Q: The target is a GCN5-related N-acetyltransferase from Hyphomicrobiales: MTAFANAPRPLSEADDRDGFDCGRESLNAWFRWHPWANHVSGASRVNVMTDPKSHRIFGHVTLSACQIERAYLPKPQQCNQPDPVPVLLLGQLAVDKAYQGRGHAASLLQFALKSALRVAEIVGCVGVVTHPLDGGVRGFYARWGFRDLPFDPRRTMIIRMSELEQHFGVATG

The starting design is a 71-residue minibinder: SLAAALKAKMYKGVFEAPGMSLEELRRLKREVEEGRRRLGPDDRTYKGMADKFLRWLDRLIEEKEREEARR

The predicted pose of the binder on its target:
């Protein structure tokens, strides 16, 4: 067994968040100042990945309860949906520069999507949405099956819960 | 808003309730029931979500009650 990252876990109050640098200051600043309060209040569920040797946090992702306007869905998908439509927002996905290029962003995303399936089973939701920062990040999400919401002016991307069930239906979450 | 606050409480509960004590679970149940009762007639989605959550929470409460009865 080669050394690898610890599985993602919830943020702890004792976690040292200093020194995290993913190369995007907006994400670095958010992680420095805001994640614990968001986690405690329930505004966002904050999960982190740590190095098994140094215990350094090198990655994070959030999942939050959210909603979108029904009109943002393609017309065939609006049928029998409430307005607004319940979704989960995937945000603050980032990996420290020293740990990039090793598949950790995909690991964090997979963890968040499996968590979303559990939420959907308990309270229900239509899918997971994200607001990518730029076109390169959009490509990452597109490879995982996220697609543009055609009528959302924020250029939100979504993956439907039915699609997630197909991706993870044989894997335990 | 009232619906948003209820949704946040249920969402936090999905992840935290399995580790709660029986007293904490009962408190959460009361809070979600109260939030559900305050929803207006146009909040059918949130009412449905709350009903699903409460059924799941009742199963957790029943299981913890059985564990304590075995002691």
């Amino acid at each position: 067994m080669t050394a690898f990252a610890n599985a993602p876990r919830p943020l702890s109050e004792a976690d040292d968040r200093d020194g995290f640098d993913c190369g995007r200051e907006s994400l670095n600043a958010w992680f420095r100042w805001h994640p614990w309060a968001n986690h405690v209040s329930g505004a966002s569920r904050v999960n982190v990945m740590t190095d098994p040797k140094s215990h350094r946090i090198f990655g994070h992702v959030t999942l939050s309860a959210c909603q979108i306007e029904r009109a943002y869905l393609p017309k065939p998908q609006q049928c029998n949906q409430p307005d607004p439509v319940p979704v989960l927002l995937l945000g603050q996905l980032a990996v420290d520069k020293a740990y990039q290029g090793r598949g950790h962003a995909a690991s964090l995303l997979q963890f968040a999507l499996k968590s979303a399936l559990r939420v959907a089973e308990i309270v229900g939701c239509v899918g997971v949405v994200t607001h990518p920062l730029d076109g390169g990040v959009r490509g990452f999400y597109a490879r995982w099956g996220f697609r543009d919401l055609p009528f959302d002016p924020r250029r939100t991307m979504i993956i439907r819960m039915s699609e997630l069930e197909q991706h993870f239906g044989v894997a335990t979450g | 808003s009232l619906a948003a606050a209820l949704k946040a409480k249920m969402y936090k509960g999905v992840f935290e309730a399995p580790g709660m004590s029986l007293e904490e679970l009962r408190r959460l149940k009361r809070e979600v029931e109260e939030g559900r009762r305050r929803l207006g007639p146009d909040d059918r989605t949130y009412k449905g979500m709350a009903d699903k959550f409460l059924r799941w929470l009742d199963r957790l409460i029943e299981e913890k009650e059985r564990e304590e009865a075995r002691r």

Where do they meet?

A: The binder's first and third helices cover a largely nonpolar patch, formed by target strand residues Leu63, Ala65, Pro86 and Leu88 and target helix residues Val119, Ile122 and Val123. The target's Arg45, Gln67 and backbone groups offer polar partners. All structures and binding outcomes here are computed, with no measurements behind them.

Q: In the model, does Lys12→Ala tighten or loosen the complex?

A: It loosens the predicted complex. Lys12, on the binder's first helix, hydrogen-bonds to the backbone of target Val40 and rests against target Gly42. Alanine keeps neither contact, probably because it lacks both the reach and the amino group. Lysine stays.

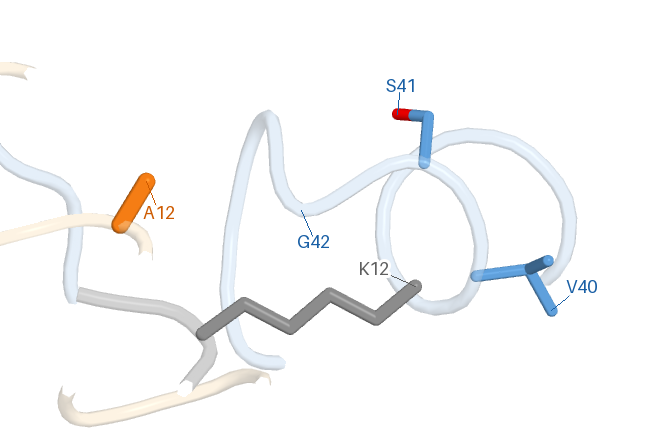
Lys12→Ala beside target Val40, Ser41 and Gly42, with the old side chain gray, the new one orange and target residues blue. Each close-up shows one of several predicted models, with close polar atoms joined by dashes; the text goes by what most predictions agree on, which may be fewer bonds.

Q: Any binding penalty from Leu2→Asp?

A: None is predicted, and no bonus either. Neither side chain makes lasting contact with the target from the start of the first helix, which may be why the added charge matters little. Leucine stays.

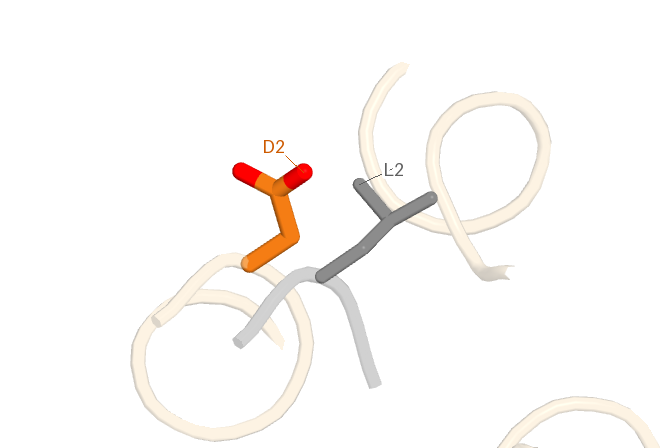
Leu2→Asp, with no target residue near enough to draw.

Q: Would Tyr11→Phe strengthen the binder's grip?

A: Yes, predicted binding is far stronger, and this becomes the working design. On the first helix, Tyr11 lies among target Arg45, Leu63, Ala65, Leu88 and Val119, hydrogen-bonding to the Leu63 backbone. Phenylalanine gives up that bond, keeps those neighbors and adds target Ser64. Burying a hydroxyl in this mostly greasy pocket plausibly costs more than its bond repays. Elsewhere, binder Lys52 gains contact with target Val123, while binder Lys7 loses its bond to the backbone of target Cys66.

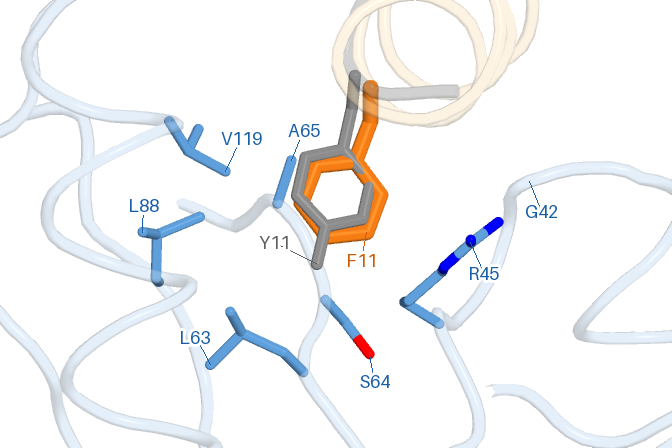
Tyr11→Phe among target Arg45, Leu63, Ser64, Ala65, Leu88 and Val119.

Q: Does Ala8→Lys make the modelled complex tighter or looser?

A: Neither; predicted binding is about the same. Ala8 on the first helix touches target Gly42, and lysine also reaches target Ala43, while binder Phe15 loses contact with target Ser115. The extra reach seems to buy little, so alanine stays.

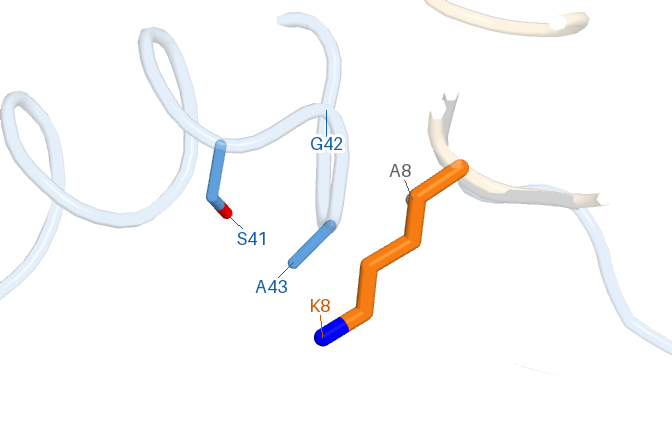
Ala8→Lys near target Ser41, Gly42 and Ala43.

Q: Is there a binding cost to Phe15→Tyr?

A: Yes, the model predicts a penalty. Phe15 on the first helix lies against target Arg45, Ser115 and Val119. Tyrosine loses the serine contact, and the salt bridge from binder Glu16 to target Arg45 also goes. The hydroxyl may be hard to accommodate here, nudging the ring out of place. Phenylalanine stays.

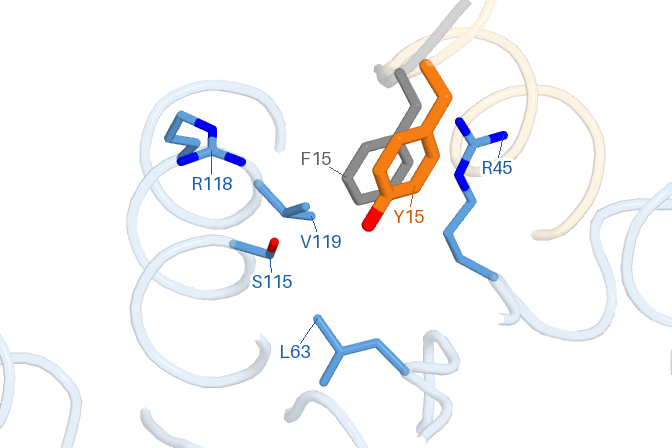
Phe15→Tyr with target Arg45, Leu63, Ser115, Arg118 and Val119.

Q: Would Trp56→Leu give a firmer hold?

A: No, the predicted hold is far weaker. Trp56, on the binder's third helix, leans on target Ile122. With leucine the model finds no reliable placement for the binder, so its contacts are unknown. A smaller side chain may fail to cover that isoleucine as the broad ring does. Tryptophan stays.

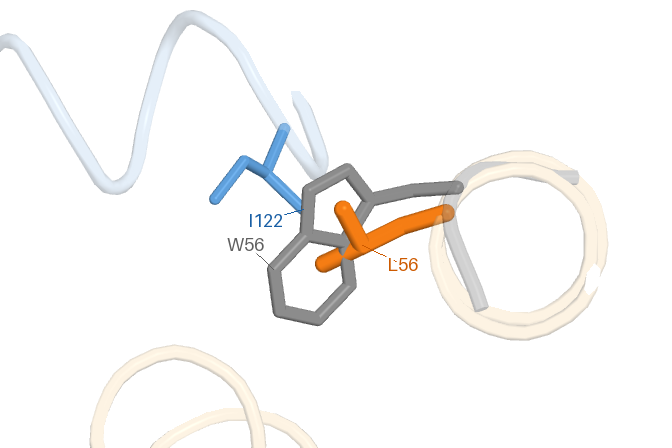
Trp56→Leu laid onto the earlier design's pose, beside target Ile122.

Q: Does Tyr46→His tighten or loosen the computed complex?

A: It loosens it greatly in the model. Tyr46 on the third helix hydrogen-bonds to target Gln67. Histidine can form hydrogen bonds too, but is shorter and may not span the gap. That remains an inference, because this design's position on the target is uncertain. Tyrosine stays.

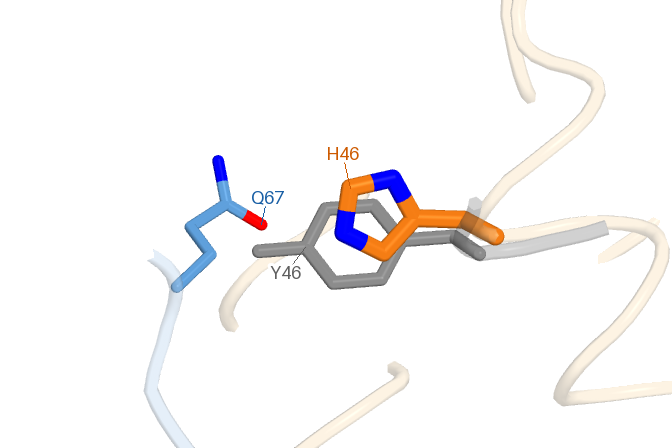
Tyr46→His laid onto the earlier design's pose, beside target Gln67.

Q: Any penalty from Met49→Tyr?

A: Yes, a large predicted one. Met49 on the third helix touches target Val123, and tyrosine adds target Pro86 and Gly124. Contacts shift elsewhere too: binder Tyr46 gains a bond to the backbone of target Pro84, but binder Glu16 loses its salt bridge and binder Thr45 leaves target Pro86. The rigid ring may unsettle a fit that flexible methionine allows, so methionine stays.

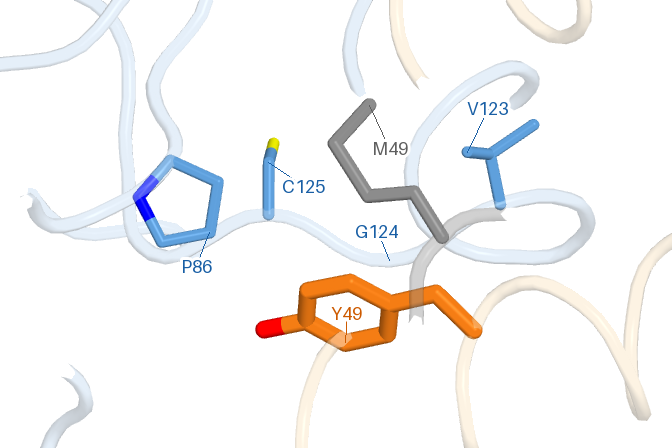
Met49→Tyr with target Pro86, Val123, Gly124 and Cys125.

Q: Would Trp56→Met strengthen the grip?

A: No, the computed grip is much weaker, and tryptophan is kept. With methionine replacing the ring that meets target Ile122, there is again no trustworthy bound arrangement. Since leucine and methionine are both nonpolar, this position seems to need size or a flat face as well.

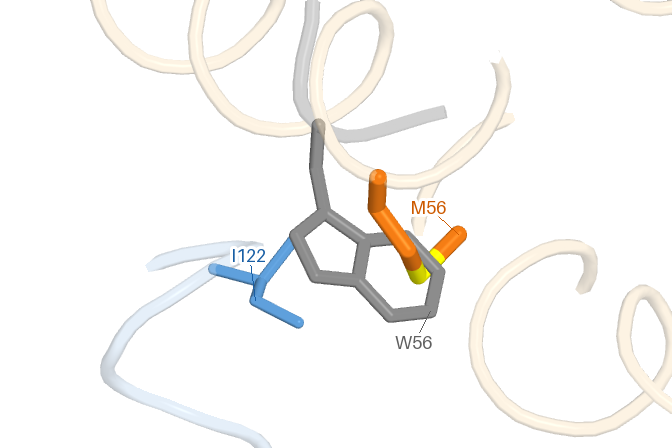
Trp56→Met beside target Ile122.

Q: In the model, is the complex tighter or looser with Lys7→Phe?

A: Far tighter, by prediction, and the change joins Tyr11→Phe in the working design. Lys7 on the first helix touches target Ala65 and hydrogen-bonds to its backbone. Phenylalanine trades that bond for a spread across target Ala65, Pro86, Val87, Leu88 and Val123, a nonpolar surface that likely suits a ring better than a charge. Binder Tyr46 also gains contact with target Pro86 and a bond to the backbone of target Pro84. The improvement comes despite the loss of binder Glu16's salt bridge.

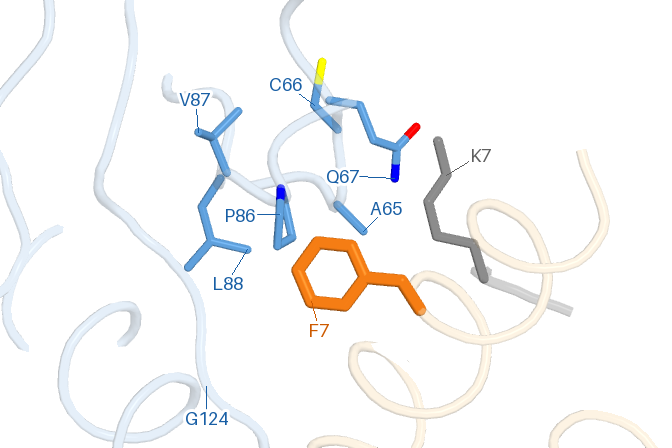
Lys7→Phe among target Ala65, Cys66, Gln67, Pro86, Val87 and Leu88.

Q: Does Phe7→Ala carry a binding penalty?

A: Yes, a large one is predicted. Alanine only grazes target Ala65, giving up the ring's other contacts, and binder Tyr46 loses its bond to target Pro84. This suggests that phenylalanine helps by filling the space, beyond simply removing lysine's charge. Phenylalanine stays.

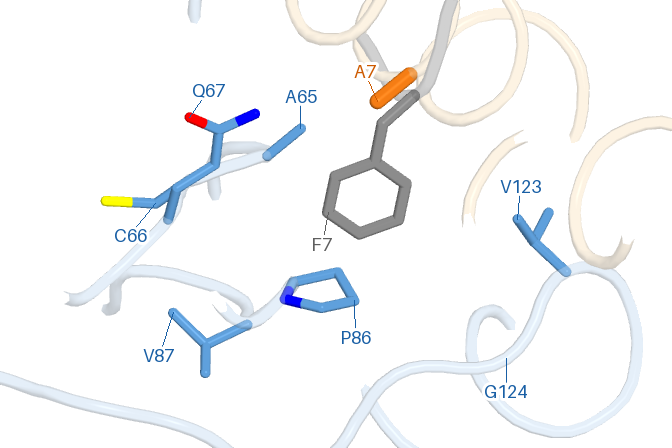
Phe7→Ala with target Ala65, Pro86, Val87 and Val123.

Q: Would Ala4→His improve the hold on the target?

A: No, predicted binding stays roughly where it is. Ala4, early in the first helix, just brushes target Gln67. Histidine lies against target Ala65, Cys66 and Gln67, and binder Val14 picks up target Arg118. The contacts don't explain why this brings no benefit. Alanine stays.

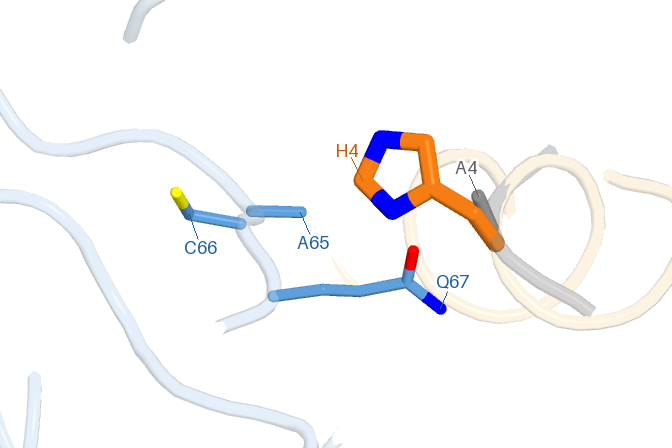
Ala4→His near target Ala65, Cys66 and Gln67.

Q: Does Thr45→Ile tighten or loosen things?

A: Neither; modelled binding is essentially unchanged. Both side chains reach from the third helix to Pro82 in a target loop. Isoleucine is greasier but finds no new partner, which may explain the tie. Threonine stays.

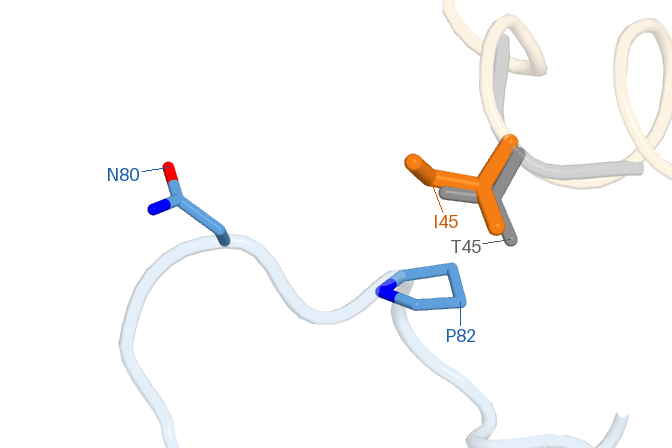
Thr45→Ile beside target Asn80 and Pro82.

Q: Any cost to binding from Met49→Gln?

A: Yes, a predicted penalty. In the working design, Met49 touches target Pro86 and Val123. Glutamine keeps both and adds a hydrogen bond to the backbone of target Gly124. Stripping water from its amide between nonpolar neighbors probably costs more than that bond returns. Methionine stays.

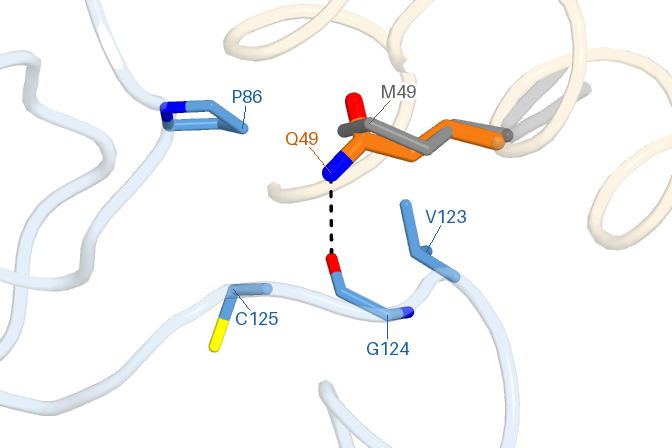
Met49→Gln with target Pro86, Val123, Gly124 and Cys125.

Q: Would Ala4→Leu strengthen the grip?

A: No, the expected grip is about the same. Leucine settles against target Cys66 and Gln67, where alanine hardly reaches the glutamine. As with histidine, more contact brings no clear gain, perhaps because this spot lies at the rim of the site. Alanine stays.

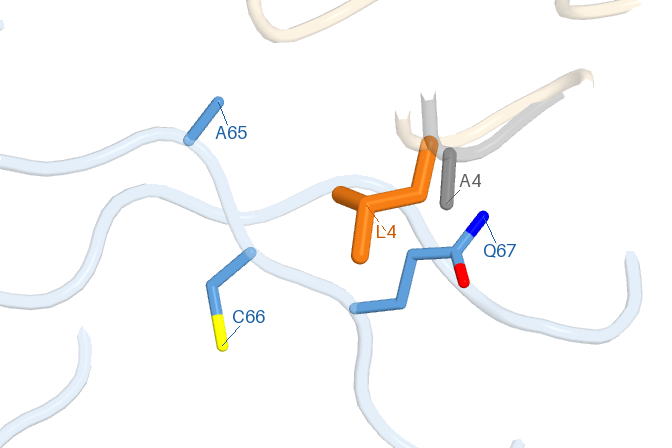
Ala4→Leu near target Ala65, Cys66 and Gln67.

Q: And Ala4→Gly: tighter or looser?

A: Neither, in the model. Glycine skims target Gln67 much as alanine does, and binder Val14 gains target Arg118. With smaller and larger residues faring alike, this side chain appears to contribute little. The working design keeps alanine.

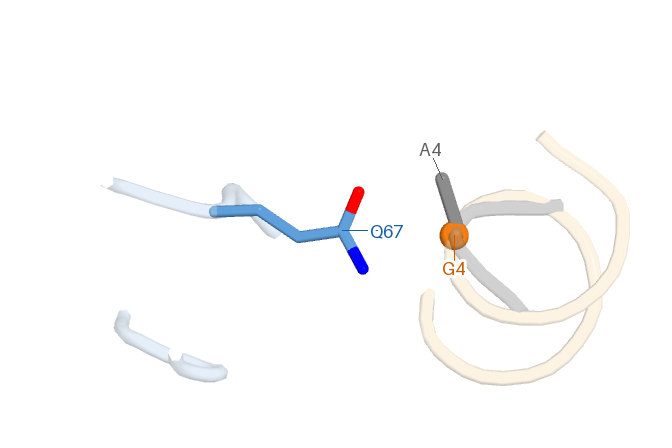
Ala4→Gly beside target Gln67.

Q: Any binding penalty from Phe15→Trp?

A: The prediction shows neither penalty nor bonus. Tryptophan keeps target Arg45, Ser115 and Val119 and adds target Arg118, while binder Phe7 loses target Leu88, so gain and loss may cancel. Since a larger ring is tolerated, tyrosine's trouble here more likely comes from its hydroxyl than its bulk. Phenylalanine stays.

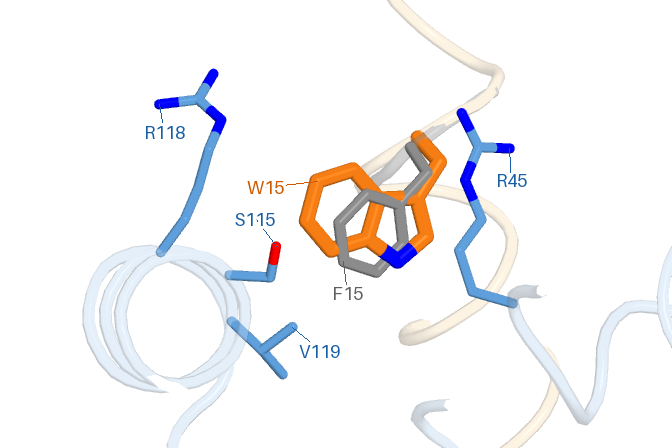
Phe15→Trp with target Arg45, Ser115, Arg118 and Val119.

Q: Would Met10→Val make the binder hold more firmly?

A: No, it weakens the predicted hold. Both residues touch target Val123 from the first helix, but with valine, binder Phe7 and Met49 lose that same partner. Binder Met49 meets target Cys125 instead, and binder Lys52 gains target Val123 while losing its bond to the backbone of target Ala120. The short, branched valine may disturb how its neighbors fit together. Methionine stays.

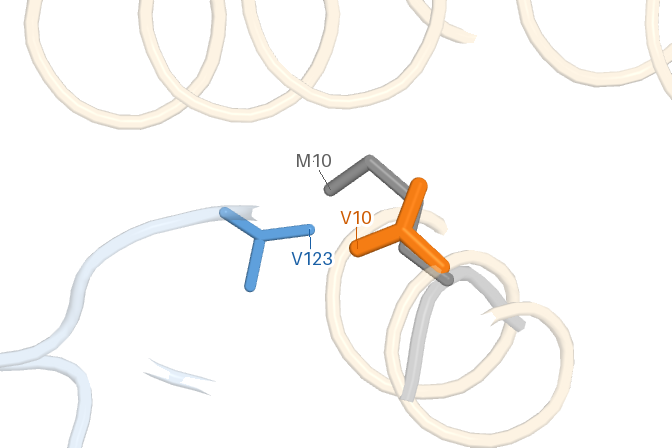
Met10→Val beside target Val123.

Q: Which design comes out best overall?

A: Lys7→Phe/Tyr11→Phe, which has a confidently modelled interface and is predicted to bind far better than the start: SLAAALFAKMFKGVFEAPGMSLEELRRLKREVEEGRRRLGPDDRTYKGMADKFLRWLDRLIEEKEREEARR

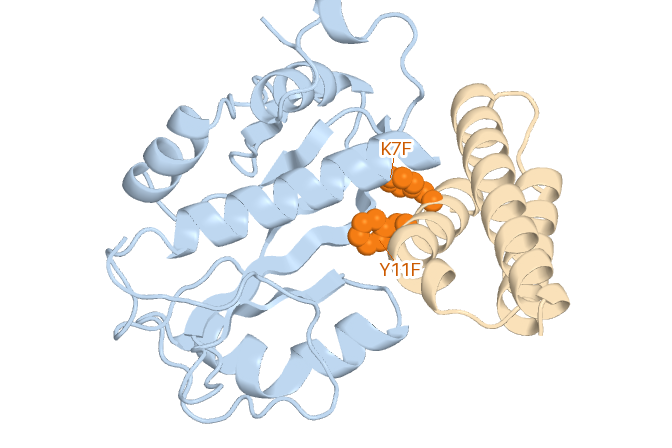
The whole final complex, with the target pale blue, the binder pale orange and the Lys7→Phe/Tyr11→Phe side chains as orange spheres.

Q: So what does this target want from a binder?

A: The predictions favor nonpolar rings along the first helix. Binder Phe7 covers the surface around target Ala65, Pro86 and Val123, while binder Phe11 sits among target Leu63, Leu88 and Val119. Binder position 15 accepts phenylalanine or tryptophan. Alongside them, the model prefers methionine at 10 and lysine at 12, which reaches the target's backbone.

On the binder's third helix, the predictions favor tyrosine at 46 near target Pro82, Pro84 and Pro86, flexible and nonpolar methionine at 49, and broad tryptophan at 56 against target Ile122. Binder positions 2, 4, 8 and 45 tolerate the changes tried without a clear gain.

They argue against adding hydroxyls to the rings at 11 and 15, shrinking the side chains at 7, 10, 12, 46 or 56, and putting a bulky ring or an amide at 49. An extra contact or hydrogen bond is no guarantee of better predicted binding here; the large gains come from placing phenylalanine against the target's nonpolar patch.